# Substitutions in an antibody Fv modelled against a phosphopantetheine-binding protein

The target was a phosphopantetheine-binding protein from Thermomonosporaceae.

Target sequence: MRPIPAQADSGDISFDIEVLRGEIAQVLDVTSGEIEDDANLVTLGLDSVKMMAMSARLRRYGVRLRFAHMVEQPTVAGWWRLTSGA

Starting heavy chain (HC) and light chain (LC), each numbered sequentially: VH: EVQLLESGPELVRLGASVKVSCKASGYTSTSYSMYWVKQSHGKSLEWIGYIRPSSDYTSYNQKFKGKATLTVDKSSSTAFMHLNSLTSEDSAVYYCARYYLDAETGKLKFYWGQGTSVTVSS VL: DIVMTQAAPSVPVTPGESVSISCRSSKSLVSKNGNTFLYWFLQRPGQSPQLLIYRVSNRYSGVPDRFSGSGSGTAFTLRISKVEAEDVGVYYCMQNLESPRTFGGGTKLDVK

All structures and changes in binding described here were computer predictions, not laboratory measurements.

## Contacts around the target's Glu34, Glu36 and Glu18

The first mutant carried phenylalanine in place of HC Leu101 and tryptophan in place of LC Arg101, each in its chain's CDR3. The leucine had rested against the target's Val30, Glu34 and Leu44 and shared a main-chain hydrogen bond with Glu34, while the arginine had only grazed Gly33. Predicted affinity fell relative to the starting design, which served as the reference. The complex could not be modelled reliably. Either aromatic ring may have been too bulky, but their effects could not be separated.

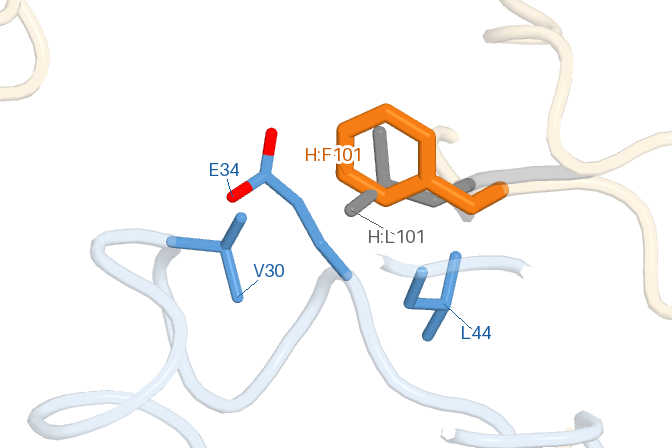
Phenylalanine in place of HC Leu101 beside the target's Val30, Glu34 and Leu44, with the old side chain in gray, the new one in orange and target residues in blue. In every panel, a dashed line is a polar contact in that particular model; some don't hold up in repeat predictions, and the text doesn't count them.

Arginine was next tested in place of HC Tyr32, a CDR-H1 residue in marginal contact with the target's Glu36. The substitution was predicted to be neutral and was not retained. The arginine lay against Glu36, and HC Tyr35 gained a hydrogen bond to the backbone of the target's Gly33. No new salt bridge appeared, which may explain why the complementary charge brought no advantage.

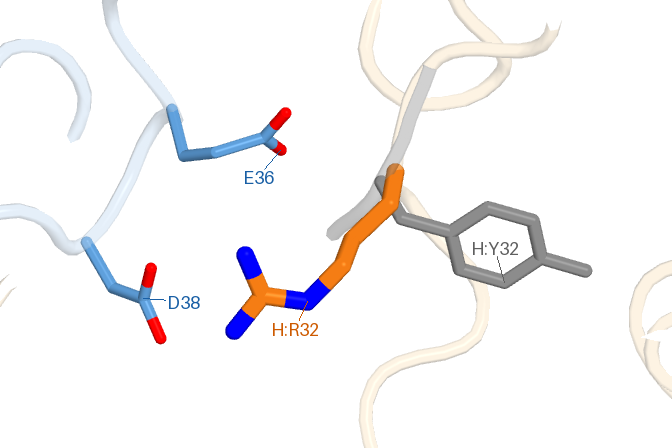
Arginine in place of HC Tyr32, shown with the target's Glu36 and Asp38.

In CDR-H2, proline was put in place of HC Arg52. This arginine had formed a salt bridge with the target's Glu18, donated a hydrogen bond to the backbone of Ser32 and leaned against the like-charged Arg21. The mutant came out behind in the prediction, with no dependable binding mode. Proline can supply neither the charge nor the hydrogen bond, and it may also have distorted the loop.

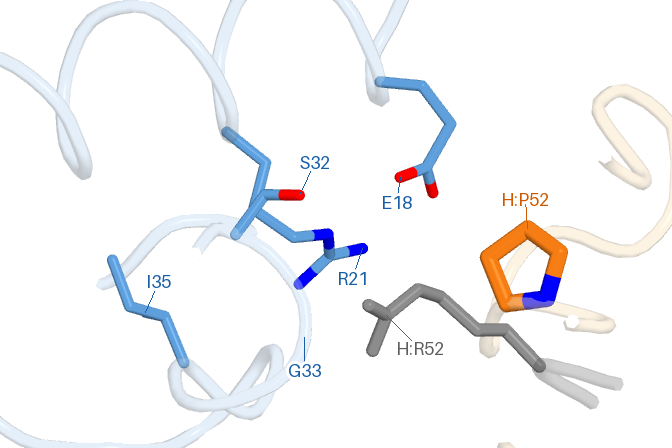
Proline in place of HC Arg52, with the target's Glu18, Arg21, Ser32, Gly33 and Ile35.

Another mutant combined phenylalanine in place of HC Tyr57, which had lain against the target's Glu18, with glycine in place of HC Arg98, the salt-bridge partner of Glu36. The pair was predicted to be deleterious, and the position of the Fv became uncertain. Removing a charge pair seemed a likelier cause than removing a hydroxyl, although neither was tested alone.

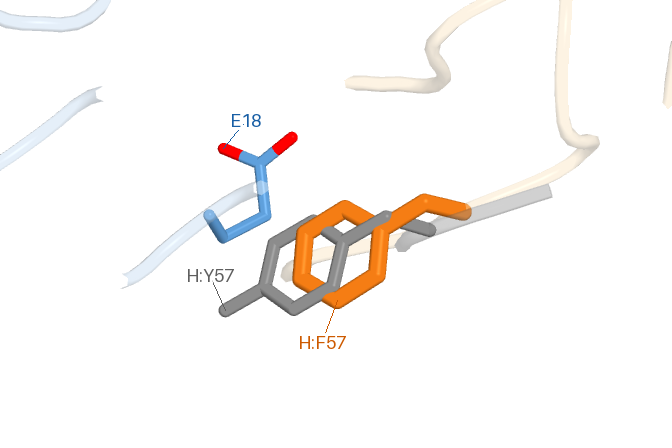
Phenylalanine in place of HC Tyr57 near the target's Glu18, with the mutant superimposed on the reference pose.

Isoleucine in place of HC Leu101, the residue against the target's Val30, Glu34 and Leu44, was paired with leucine in place of LC Glu98, which had touched the target's Met1 and hydrogen-bonded to its backbone. Predicted affinity was essentially unchanged, and the reference stood. Isoleucine preserved the packing and the main-chain bond, as suits an aliphatic residue of the same size. The new LC leucine met the target's Pro3 instead, suggesting that the bond to Met1 was replaceable.

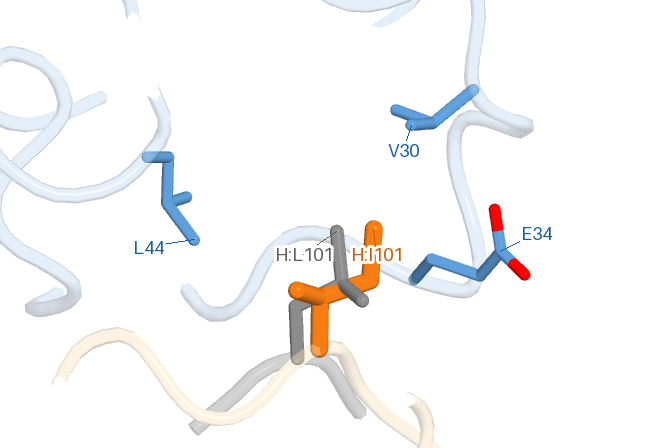
Isoleucine in place of HC Leu101, alongside the target's Val30, Glu34 and Leu44.

The next mutant had asparagine in place of HC Tyr27 and glutamine in place of HC Tyr100. Both tyrosines had met the target's Glu36, the former only lightly. The result was a predicted loss, without a trustworthy pose. Small amides may not have matched the broad surface that a ring offers a glutamate side chain, but the loss could not be assigned to either position.

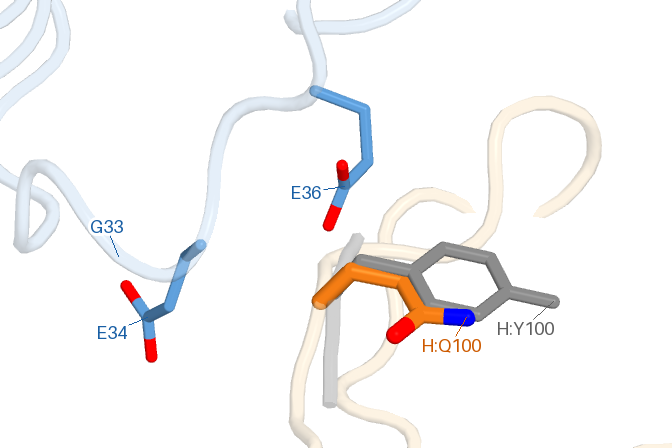
Glutamine in place of HC Tyr100, shown with the target's Gly33, Glu34 and Glu36.

## The tip of CDR-H3 and the CDR-H2 loop

Serine was introduced in place of HC Ala103, which had sat against the target's Ala39. Predicted affinity rose, and this mutant became the reference. The serine kept that contact and hydrogen-bonded to the backbone of the target's Asn40, while its own backbone bonded to Thr43. A small hydroxyl apparently suited this polar loop edge, enough to outweigh the loss of a hydrogen bond between LC Tyr39 and the target's Glu34.

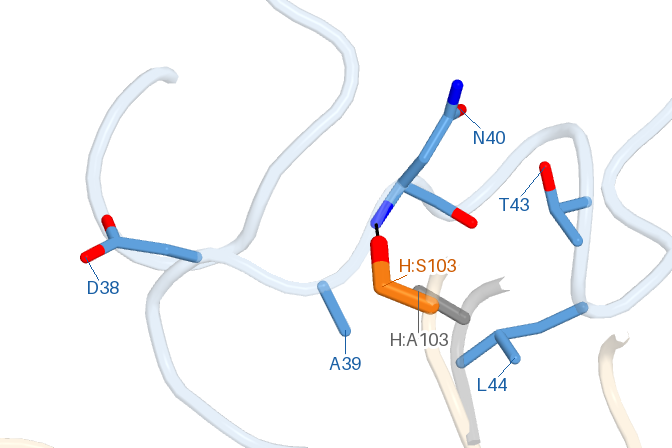
Serine in place of HC Ala103, among the target's Asp38, Ala39, Asn40, Thr43 and Leu44.

Alanine was then placed in CDR-H2 in place of HC Pro53, which had made no persistent contact with the target. The substitution was predicted to be beneficial and joined HC Ser103 in the reference. The alanine made no steady contact either, and HC Tyr27 lost its contact with the target's Glu36. The contacts did not explain the gain, though a less constrained backbone beside HC Arg52 was one possibility.

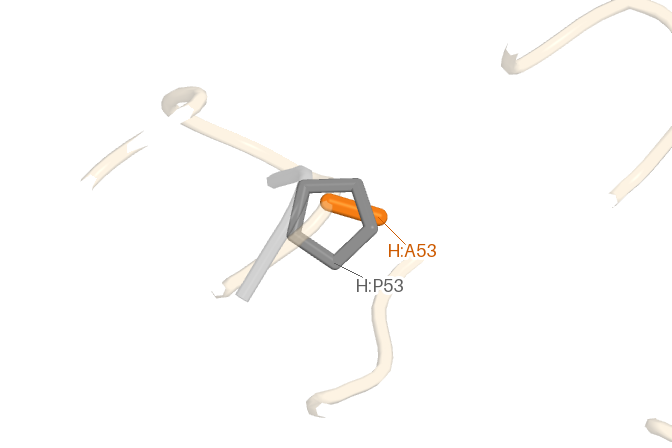
Alanine in place of HC Pro53, with no target residue near enough to be drawn.

A further CDR-H3 mutant had glycine in place of HC Leu101 and alanine in place of HC Gly106. The leucine had packed against the target's Val30, Glu34 and Leu44, and the original glycine had skirted Thr43 and Leu44. Predicted affinity fell steeply. Position 101 kept its main-chain bond to Glu34 but lost its side-chain packing, and Ala106 remained peripheral. HC Ser103 lost its bond to the target's Asn40, while HC Tyr99 settled against Gly33. An uncovered hydrophobic patch was a plausible cause, although the alanine may have contributed.

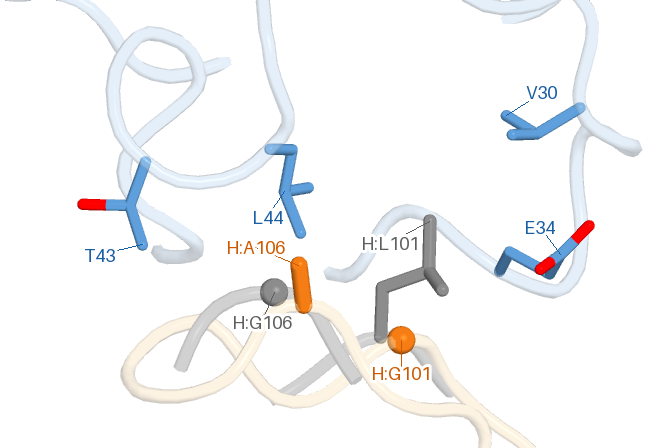
Glycine in place of HC Leu101 and alanine in place of HC Gly106, with the target's Val30, Glu34, Thr43 and Leu44.

HC Gly106, at the fringe of the target's Thr43 and Leu44, was also changed alone, with asparagine in its place. This mutant came out behind the reference in the prediction. The asparagine packed against Leu44, but HC Ser103, though now resting on the target's Asn40, lost its hydrogen bonds to Asn40 and Thr43. A side chain at position 106 probably shifted the loop tip, which would also fit the bond lost in the alanine-containing mutant.

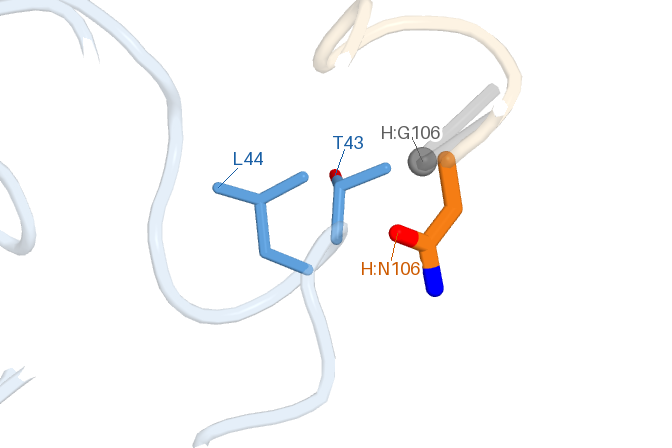
Asparagine in place of HC Gly106, next to the target's Thr43 and Leu44.

## CDR-L1 and the target's Asp29 loop

Tryptophan was tested in place of LC Phe37, whose ring had covered the target's Val30 and Thr31. The substitution was predicted to be deleterious. The indole kept Val30 but exchanged Thr31 for Asp29, so the larger ring seemed to sit less well, extending toward a carboxylate already served by polar partners.

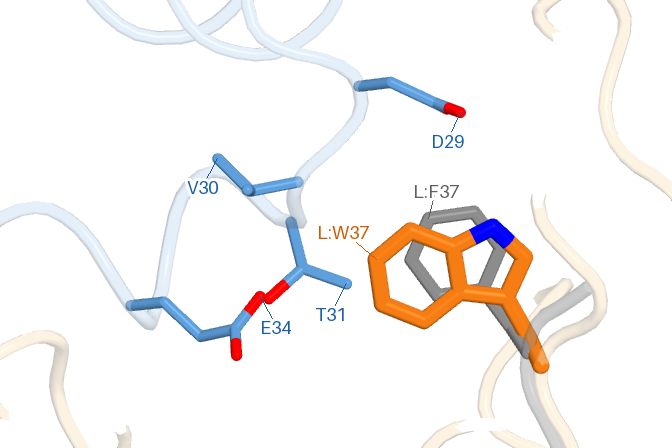
Tryptophan in place of LC Phe37, with the target's Asp29, Val30, Thr31 and Glu34.

In the same loop, alanine was put in place of LC Gly34, whose backbone had hydrogen-bonded to the target's Asp29. A predicted loss followed. The alanine scarcely reached Asp29, LC Asn35 lost its bond to that residue's backbone, and LC Phe37 slid from Thr31 toward Asp29. Glycine tolerates backbone angles that other residues disfavor, and the turn probably relied on this to wrap around the aspartate.

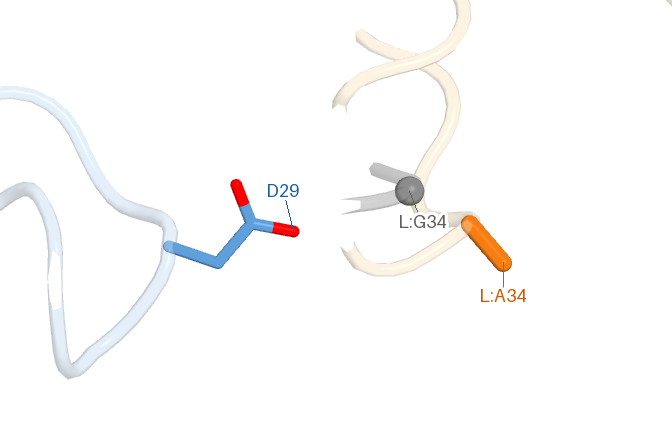
Alanine in place of LC Gly34, beside the target's Asp29.

## The rim of the interface

One mutant combined asparagine in place of HC Ser31, which had rested on the target's Asp37, with tyrosine in place of HC Asp102, which had brushed Thr43 and Leu44. Predicted affinity declined. The asparagine still met Asp37, and the tyrosine made only faint contact with Leu44. The larger side chains thus added little, but the contacts did not reveal why the mutant lost ground.

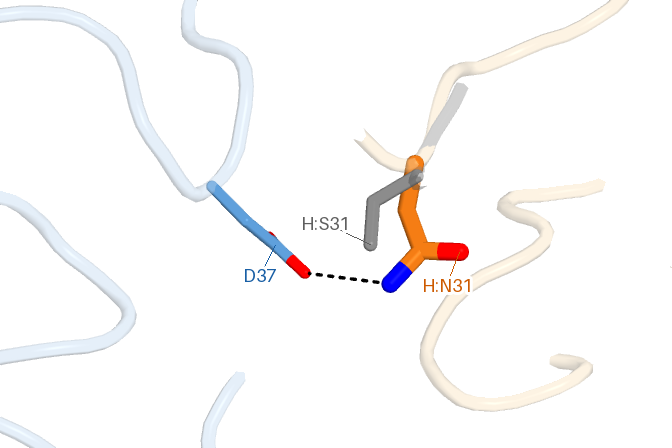
Asparagine in place of HC Ser31, shown with the target's Asp37.

Alanine in place of LC Ser99 altered a CDR-L3 position that had no lasting contact with the target. It was neutral in the prediction and was not carried forward. The alanine likewise stayed clear of the target, consistent with a hydroxyl that had contributed little.

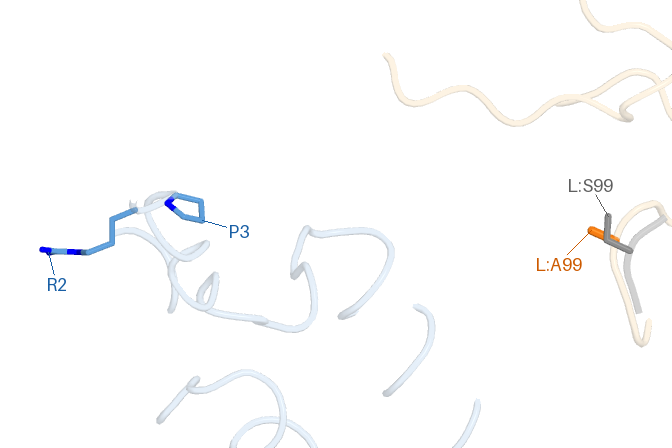
Alanine in place of LC Ser99, with the target's Arg2 and Pro3.

Phenylalanine in place of HC Tyr50 was examined together with threonine in place of LC Tyr39. The HC tyrosine had made no steady contact, and the LC tyrosine by now only grazed the target's Glu34. The predicted loss was large, and no reliable complex emerged. Such sparse contacts could not account for it. These positions lie near the junction of the variable domains, so either substitution may have weakened the support beneath the binding loops.

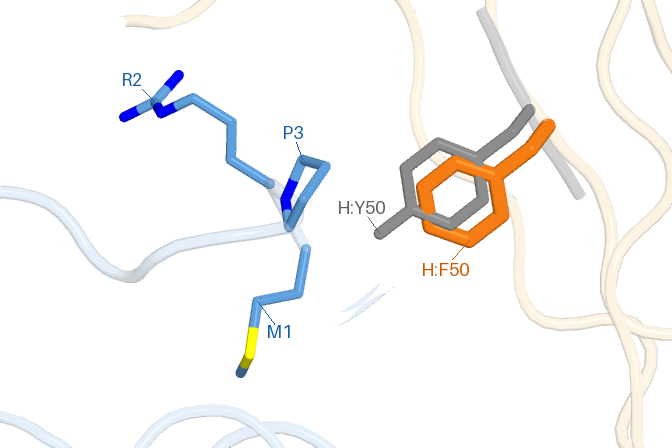
Phenylalanine in place of HC Tyr50, with the mutant overlaid on the reference pose and the target's Met1, Arg2 and Pro3 shown.

Alanine in place of HC Ser33, which had no consistent target contact, was combined with glutamine in place of LC Arg101, which in this reference lightly touched the target's Thr31. The mutant came out ahead in the prediction, and both substitutions were kept. Neither new residue engaged the target steadily, and HC Arg52 lost its packing on the target's Glu18 while retaining the salt bridge. The gain may have been indirect and could not be credited to either substitution alone.

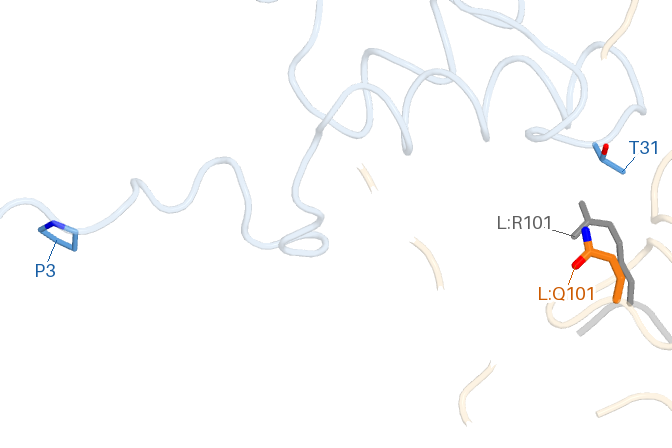
Glutamine in place of LC Arg101, shown with the target's Pro3 and Thr31.

## What the target favored

The best design carried HC Ala33, Ala53 and Ser103 together with LC Gln101. It was predicted to bind far better than the starting Fv, although its modelled interface was only moderately certain.

Final sequences: VH: EVQLLESGPELVRLGASVKVSCKASGYTSTSYAMYWVKQSHGKSLEWIGYIRASSDYTSYNQKFKGKATLTVDKSSSTAFMHLNSLTSEDSAVYYCARYYLDSETGKLKFYWGQGTSVTVSS VL: DIVMTQAAPSVPVTPGESVSISCRSSKSLVSKNGNTFLYWFLQRPGQSPQLLIYRVSNRYSGVPDRFSGSGSGTAFTLRISKVEAEDVGVYYCMQNLESPQTFGGGTKLDVK

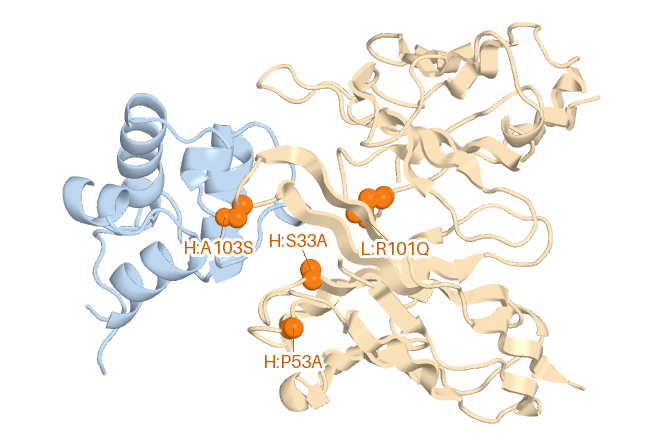
The whole final complex, with the target in pale blue, the Fv in pale orange and side chains differing from the start as orange spheres.

The predictions favored a binder that paired the target's acidic residues with arginines: HC Arg52 with Glu18, HC Arg98 with Glu36 and LC Arg55 with Glu34, although only HC Arg52 was changed alone and LC Arg55 was never varied. They also favored leucine or isoleucine at HC 101 over the target's Val30 and Leu44, and a small hydrogen-bonding serine at HC 103 beside Asn40 and Thr43. The target's Asp29 was held by LC Ser31, Asn33, Gly34 and Asn35, with LC Phe37 covering the adjacent Val30 and Thr31. Away from direct contact, alanine was preferred to proline at HC 53.

The predictions argued against adding side chains at HC Gly106 or LC Gly34, enlarging LC Phe37 or placing proline at HC 52. Paired substitutions further suggested caution in changing the size of HC Leu101 or replacing HC Tyr100 and LC Tyr39. Additional contact was not in itself favored, particularly where it displaced the hydrogen bonds of CDR-H3 or CDR-L1.